# Reading a minibinder's interface with acylphosphatase

An arginine stands near the start of a helix in this Planctomycetota acylphosphatase, with a tyrosine beside it and a glycine-rich loop just before it. An 87-residue minibinder is modelled against this site. All structures and binding outcomes here are computed, and none has been tested by experiment.

Target sequence: MADTAKKIIYKGRVQGVGFRYTASRIADRYELKGYVKNLPDGSVEIFAQGHPDDIQDFIADLQETFAAHIRDREMHKQEPSGRYQGFGIAF

Starting binder: MTVYFDDEISIIKKAEIFKLSENTYIIKITFVAFGKTYTATTTVTKRHLKDLLKDPNNTKLFDWAKDVVDDAREELKRARELEELLQ

Backbone model:
């Protein structure tokens, strides 16, 4: 399958809990491209690009790890971008 | 359990790990910012903690703690800026 991309907004007690570091490590394991960043309203935004099955596994692993912190999640399909060579923490 | 980060240039001094329940642990991180010592506290699952402790040099724990402390430092910075505004 061709690569896809998703933007995911995580809401809850998701800042100050090591969320960005953990997301980047899981994304690297699945060889995803994109970013994770804190938003001013206290949520966390992820752009994840790769094989659809790998994105789904990344989401599941991250959800399991932070089940006690995540209250809500918004997902939006996005176009793949050539901008990203890896997955990193953005500011 | 206590992990010390004995690097003289590190602002993160230690992580103290306490069992809260069978599957939940508390990590309390001691760090220095703006000339003062602070703590940041959060919870992790047992599985997540095991992953953080896999590295014998505690590099994963340290890098994870840096992300926690970065957020705490940003909160402190905003609080200080608000105090300056209200003077």

The binder's second helix lies along target Gly16 to Tyr21. Its first helix meets target Thr22 and Glu64 to Phe66, while its fourth strand reaches target Val17 and His69. Each mutant is compared with the current lead, initially the starting binder.

## The second helix and the glycine-rich loop

For binding to the target, changing binder aspartate 70 to arginine is predicted to be strongly detrimental. Asp70 only grazes target Arg20, yet the mutant cannot be placed reliably. Repulsion between the two arginines is a plausible cause.

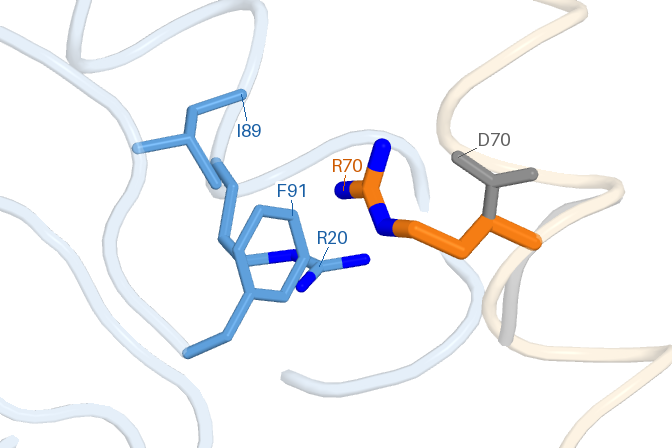
Aspartate 70 to arginine, laid onto the earlier pose, shows the old side chain in gray, the new in orange, and target Arg20, Ile89 and Phe91 in blue. Throughout, dashed lines are the polar contacts of just the one model drawn; only those that persist from model to model count as bonds in the text.

Changing arginine 47 to methionine and valine 68 to leucine in the binder is expected to lower affinity sharply. Arg47 forms a salt bridge with target Glu64, and Val68 rests against target Val17. No dependable complex emerges, and either the lost charge or the added bulk could be responsible.

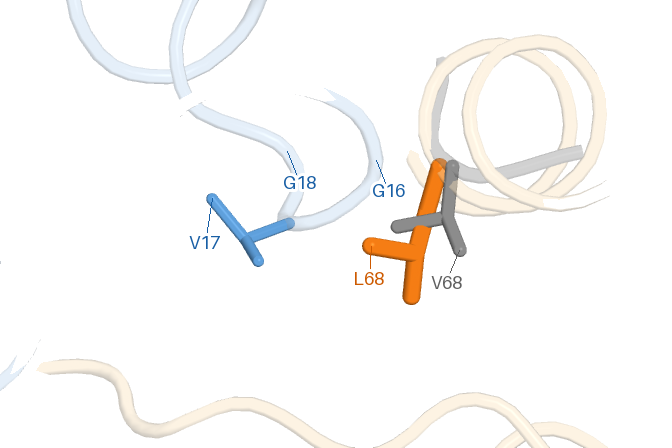
Valine 68 to leucine is shown with target Gly16, Val17 and Gly18.

Binding-wise, the mutant with lysine 60 to arginine and aspartate 71 to proline is predicted to be severely impaired. Lys60 merely brushes target Tyr21, whereas Asp71 pairs with target Arg20 and hydrogen-bonds to Asn38 and the Gly16 backbone. Proline lacks that chemistry and disrupts helices, making it the likelier cause.

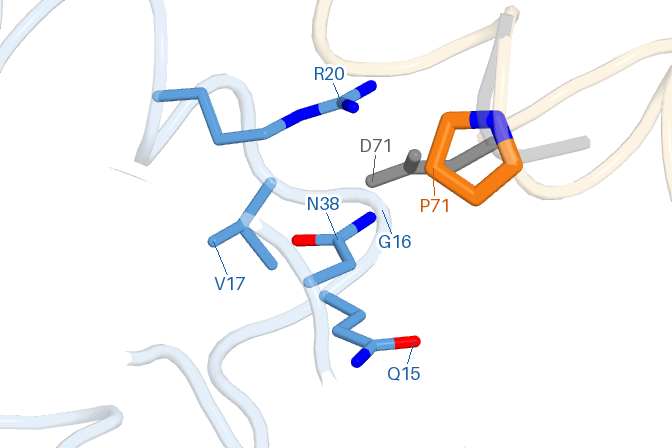
Aspartate 71 to proline is overlaid on the earlier pose near target Gly16, Arg20 and Asn38.

Predicted binding after changing aspartate 63 to phenylalanine and aspartate 71 to glutamine deteriorates greatly. Asp63 lies against target Tyr21 in the lead, but the mutant's placement is uncertain. Glutamine can hydrogen-bond but cannot supply Asp71's salt bridge, though the pair does not isolate that effect.

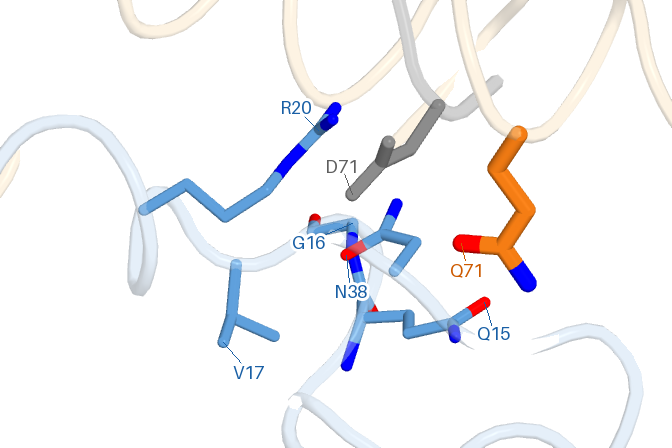
Aspartate 71 to glutamine appears beside target Gly16, Arg20 and Asn38.

Modelling tryptophan 64 to tyrosine with aspartate 71 to tyrosine suggests much poorer binding. Trp64 covers target Gly18 and Tyr21. The mutant shrinks that ring and substitutes a bulky neutral group for the Asp71 carboxylate, and either may explain why it finds no convincing fit.

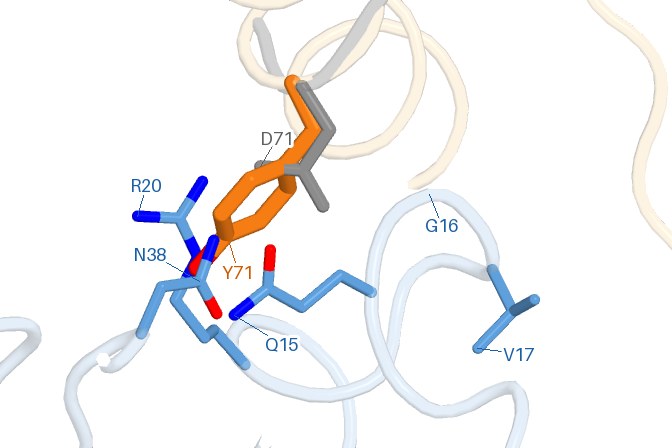
Aspartate 71 to tyrosine is overlaid on the earlier pose near target Gly16, Arg20 and Asn38.

For binding to the target, tryptophan 64 to phenylalanine alone is predicted to be detrimental. The new contacts are uncertain, but the smaller ring probably covers target Gly18 and Tyr21 less well. Glycine leaves its backbone exposed, which suits a broad, flat partner.

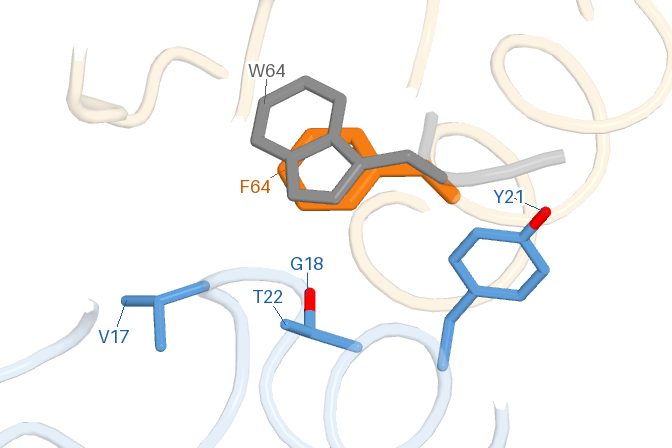
Tryptophan 64 to phenylalanine is shown with target Val17, Gly18, Tyr21 and Thr22.

Valine 68 to isoleucine in the binder is expected to lower affinity greatly. One extra carbon at the contact with target Val17 leaves no trustworthy binding mode. A tight space against the loop would account for this and fit the earlier leucine mutant.

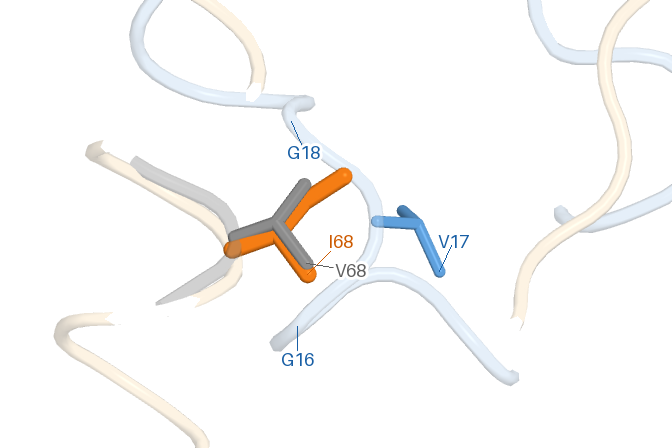
Valine 68 to isoleucine appears beside target Gly16, Val17 and Gly18.

Binding-wise, the aspartate 63 to glycine mutant is modelled as severely impaired. Glycine has no side chain to lay against target Tyr21 and tends to loosen helices. With no reliable complex, these explanations cannot be separated.

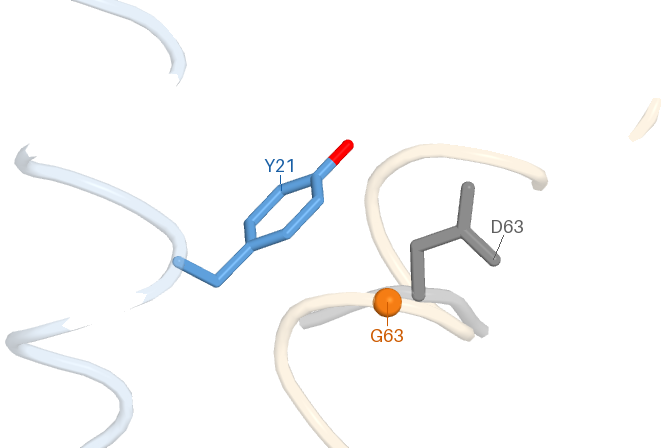
Aspartate 63 to glycine is shown with target Tyr21.

Computed binding after changing aspartate 67 to glutamate and aspartate 71 to glycine deteriorates sharply. Asp67 forms a salt bridge with target Arg20 and hydrogen-bonds to the backbone of Arg20 and Tyr21. The first turn of a helix exposes amide groups that welcome a carboxylate. Glutamate may overreach them, but Asp71's side chain disappears too, so the cause is unresolved.

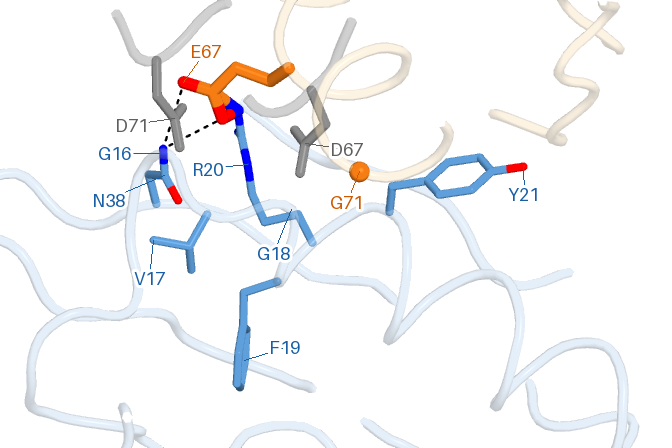
Aspartate 67 to glutamate and aspartate 71 to glycine are shown with target Gly16 through Tyr21 and Asn38.

Modelling threonine 45 to serine with aspartate 71 to histidine suggests far poorer binding. Thr45, on the fourth strand, hardly reaches target Thr65. The failure to settle on the target more likely reflects losing the carboxylate that links target Gly16, Arg20 and Asn38.

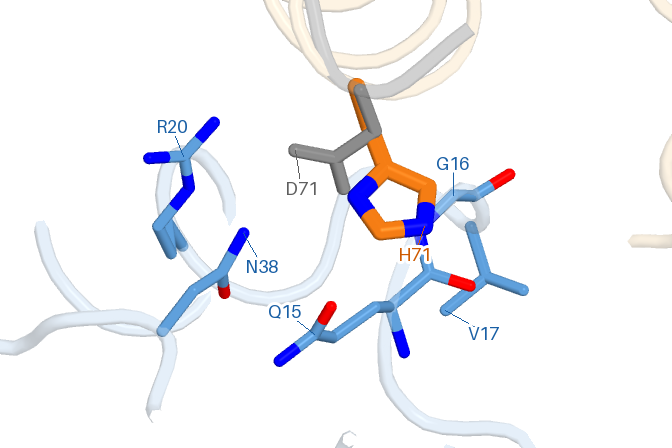
Aspartate 71 to histidine is overlaid on the earlier pose near target Gly16, Arg20 and Asn38.

## Position 48 and the neighbouring helix

For binding to the target, histidine 48 to leucine with lysine 60 to histidine is predicted to be beneficial. In the first helix, His48 hydrogen-bonds to target Thr22 and touches Thr65 and Phe66, while Leu48 keeps only Thr65. Where Lys60 skims target Tyr21, His60 hydrogen-bonds to Tyr21 and Arg25 and leans on the latter. Binder Asp51 also gains a salt bridge to Arg25. These contacts point toward His60, although neither replacement is tested alone. Both pass into the current lead.

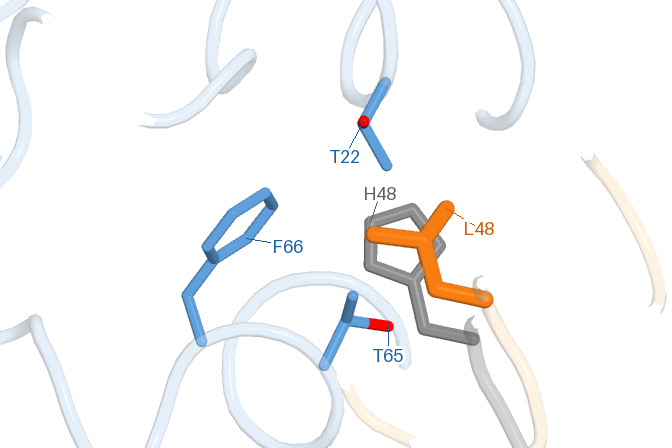
Histidine 48 to leucine is shown with target Thr22, Thr65 and Phe66.

Changing leucine 48 to phenylalanine and aspartate 71 to arginine in the binder is expected to lower affinity steeply. Leu48's contact with target Thr65 passes to a larger side chain, and the charge facing target Arg20 is reversed. Repulsion seems likely, but there is no credible complex to inspect.

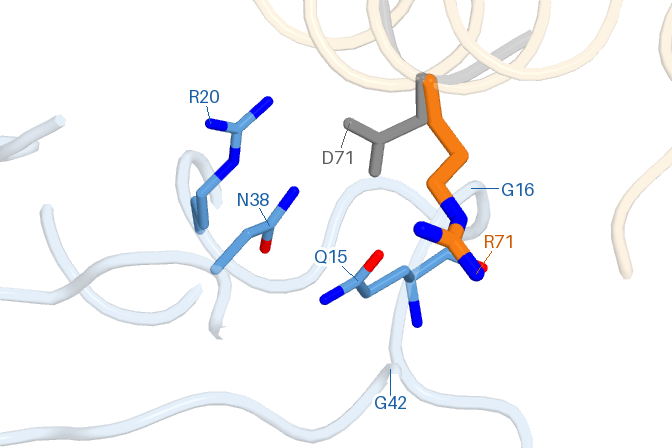
Aspartate 71 to arginine is overlaid on the earlier pose near target Gly16, Arg20 and Asn38.

Binding-wise, the mutant with aspartate 63 to alanine and aspartate 67 to asparagine is predicted to be badly impaired. Alanine offers target Tyr21 little surface, while asparagine keeps Asp67's shape without its charge for target Arg20. Either could underlie the mutant's uncertain placement.

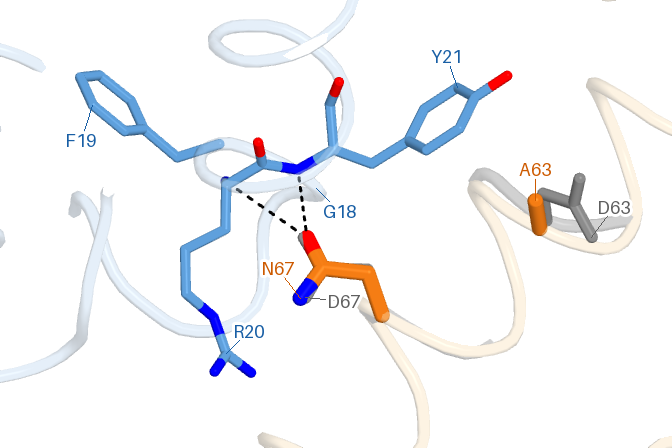
Aspartate 67 to asparagine and aspartate 63 to alanine appear with target Gly18 through Tyr21.

Predicted binding after changing glutamate 16 to aspartate and leucine 48 back to histidine improves. His48 touches target Thr22 and Phe66 as well as Thr65, leucine's only partner. Binder position 16, on the second strand, has no lasting target contact in either form, so histidine's wider coverage is the likelier explanation. The gain comes despite binder Lys54 approaching the like-charged target Arg25. Both replacements join His60 in the current lead.

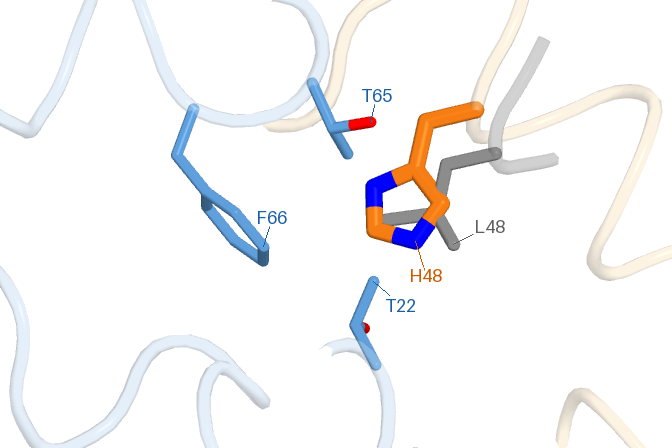
Leucine 48 to histidine appears beside target Thr22, Thr65 and Phe66.

Modelling aspartate 71 to glutamate suggests much poorer binding. Here position 71 changes alone and keeps its charge, yet no reliable fit results. Reaching target Gly16, Arg20 and Asn38 together apparently calls for aspartate's short length, consistent with every other mutant at this position.

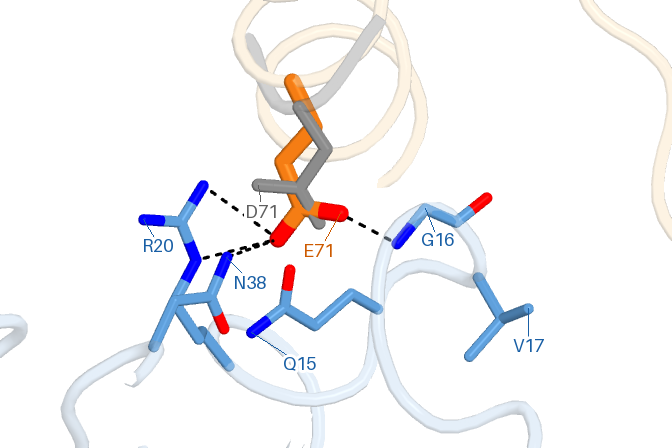
Aspartate 71 to glutamate is shown with target Gly16, Arg20 and Asn38.

## The fourth strand and first helix

For binding to the target, threonine 43 to serine with histidine 48 to glutamine is predicted to be highly detrimental. Ser43 drops the hydrogen bond to target His69, and Gln48 retains only target Thr65. Binder Leu52 gains contact with target Tyr21, but His60 loses its bond to that tyrosine and its packing against target Arg25, and binder Asp51 loses its salt bridge. The disturbance seems to spread beyond the replaced residues.

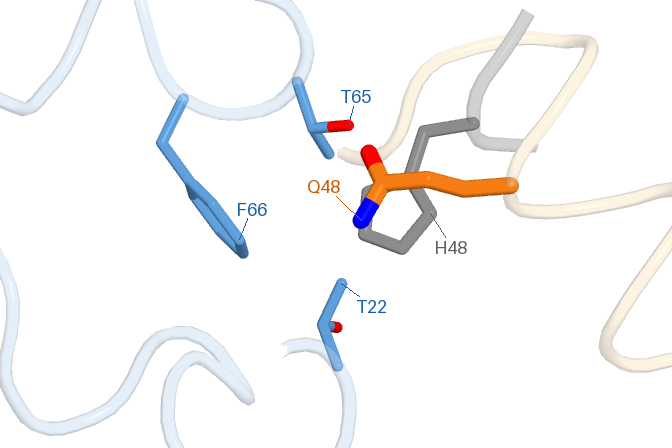
Histidine 48 to glutamine appears with target Thr22, Thr65 and Phe66.

Changing threonine 42 to leucine and histidine 48 to tyrosine in the binder is expected to lower affinity drastically. Thr42 sits against target Val17, and His48 among target Thr22, Thr65 and Phe66. Both replacements add bulk, so crowding is possible, but the complex is too uncertain to show it.

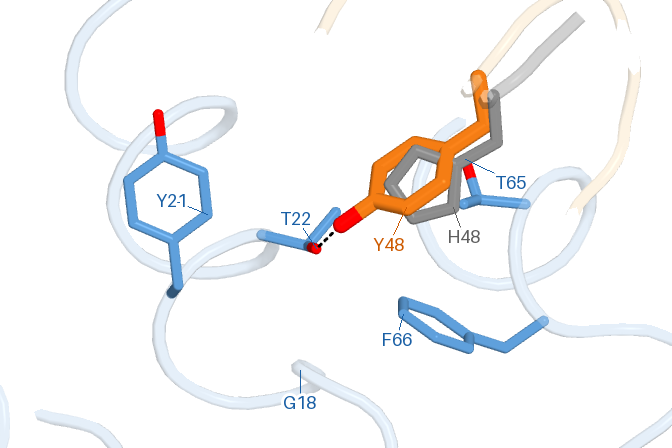
Histidine 48 to tyrosine is shown with target Gly18, Tyr21, Thr22, Thr65 and Phe66.

Binding-wise, the mutant with threonine 43 to histidine and arginine 47 to histidine is predicted to be impaired. The hydrogen bond to target His69 fades to a glancing touch, and the salt bridge to target Glu64 disappears. Binder Thr42 also leaves target Val17. These losses apparently outweigh any relief from binder Lys54 no longer lying near target Arg25.

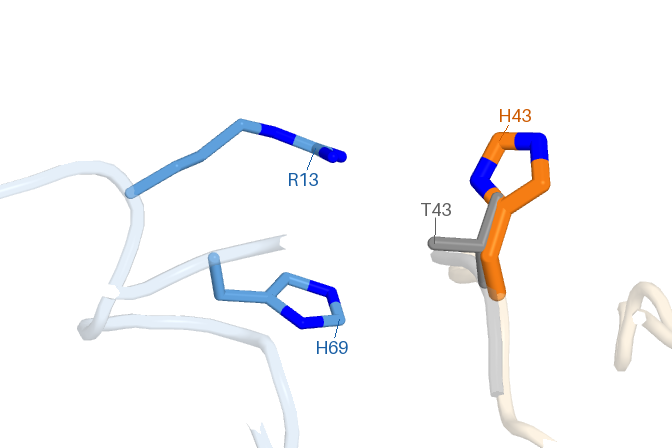
Threonine 43 to histidine appears beside target Arg13 and His69.

## The face of target Tyr21

Computed binding after changing aspartate 63 to tyrosine improves. Both side chains rest on target Tyr21, but an aromatic ring plausibly offers more surface, while glycine and alanine offer less. The earlier phenylalanine mutant also lacks Asp71, which could mask any benefit of a ring. Near target Arg25, both binder Asp51's salt bridge and Lys54's unfavourable approach disappear. Tyr63 is carried forward.

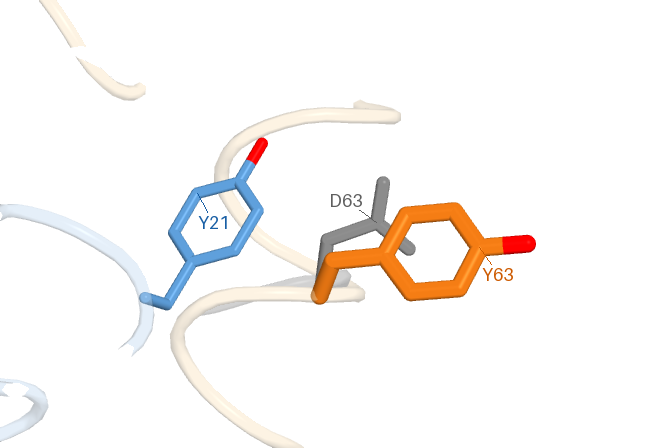
Aspartate 63 to tyrosine is shown with target Tyr21.

## The whole interface

This last mutant is the best design overall, with predicted binding far better than the start. It differs by glutamate 16 to aspartate, lysine 60 to histidine and aspartate 63 to tyrosine, and its interface is modelled with confidence.

Final binder: MTVYFDDEISIIKKADIFKLSENTYIIKITFVAFGKTYTATTTVTKRHLKDLLKDPNNTHLFYWAKDVVDDAREELKRARELEELLQ

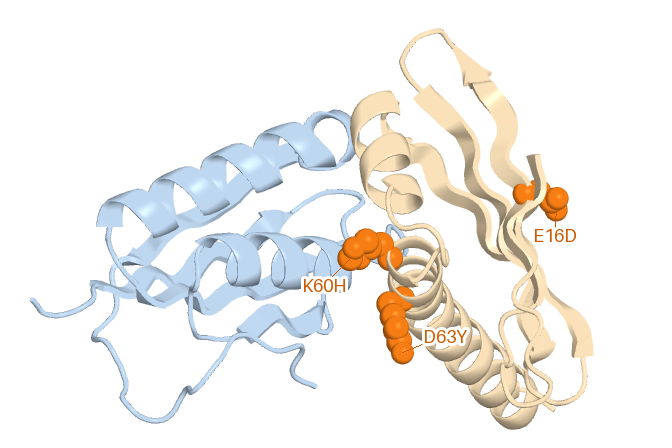
The final complex shows the target in pale blue and the binder in pale orange, with side chains that differ from the start as orange spheres.

The predictions favor two short carboxylates at binder positions 67 and 71. Both pair with target Arg20, with Asp67 holding the backbone at the start of the target helix and Asp71 reaching Gly16 and Asn38. Around them, the preferred binder residues are a compact valine at 68 against the loop, a broad tryptophan at 64 over target Gly18 and Tyr21, and a tyrosine at 63 against Tyr21.

With less certainty, because they change only in pairs, the predictions also favor binder His60 beside target Tyr21 and Arg25, His48 among target Thr22, Thr65 and Phe66, Arg47 opposite target Glu64, and threonines at 42 and 43. They argue against replacing either central aspartate, even with glutamate, and against extra bulk at 68, a smaller ring at 64, glycine at 63 or arginine at 70.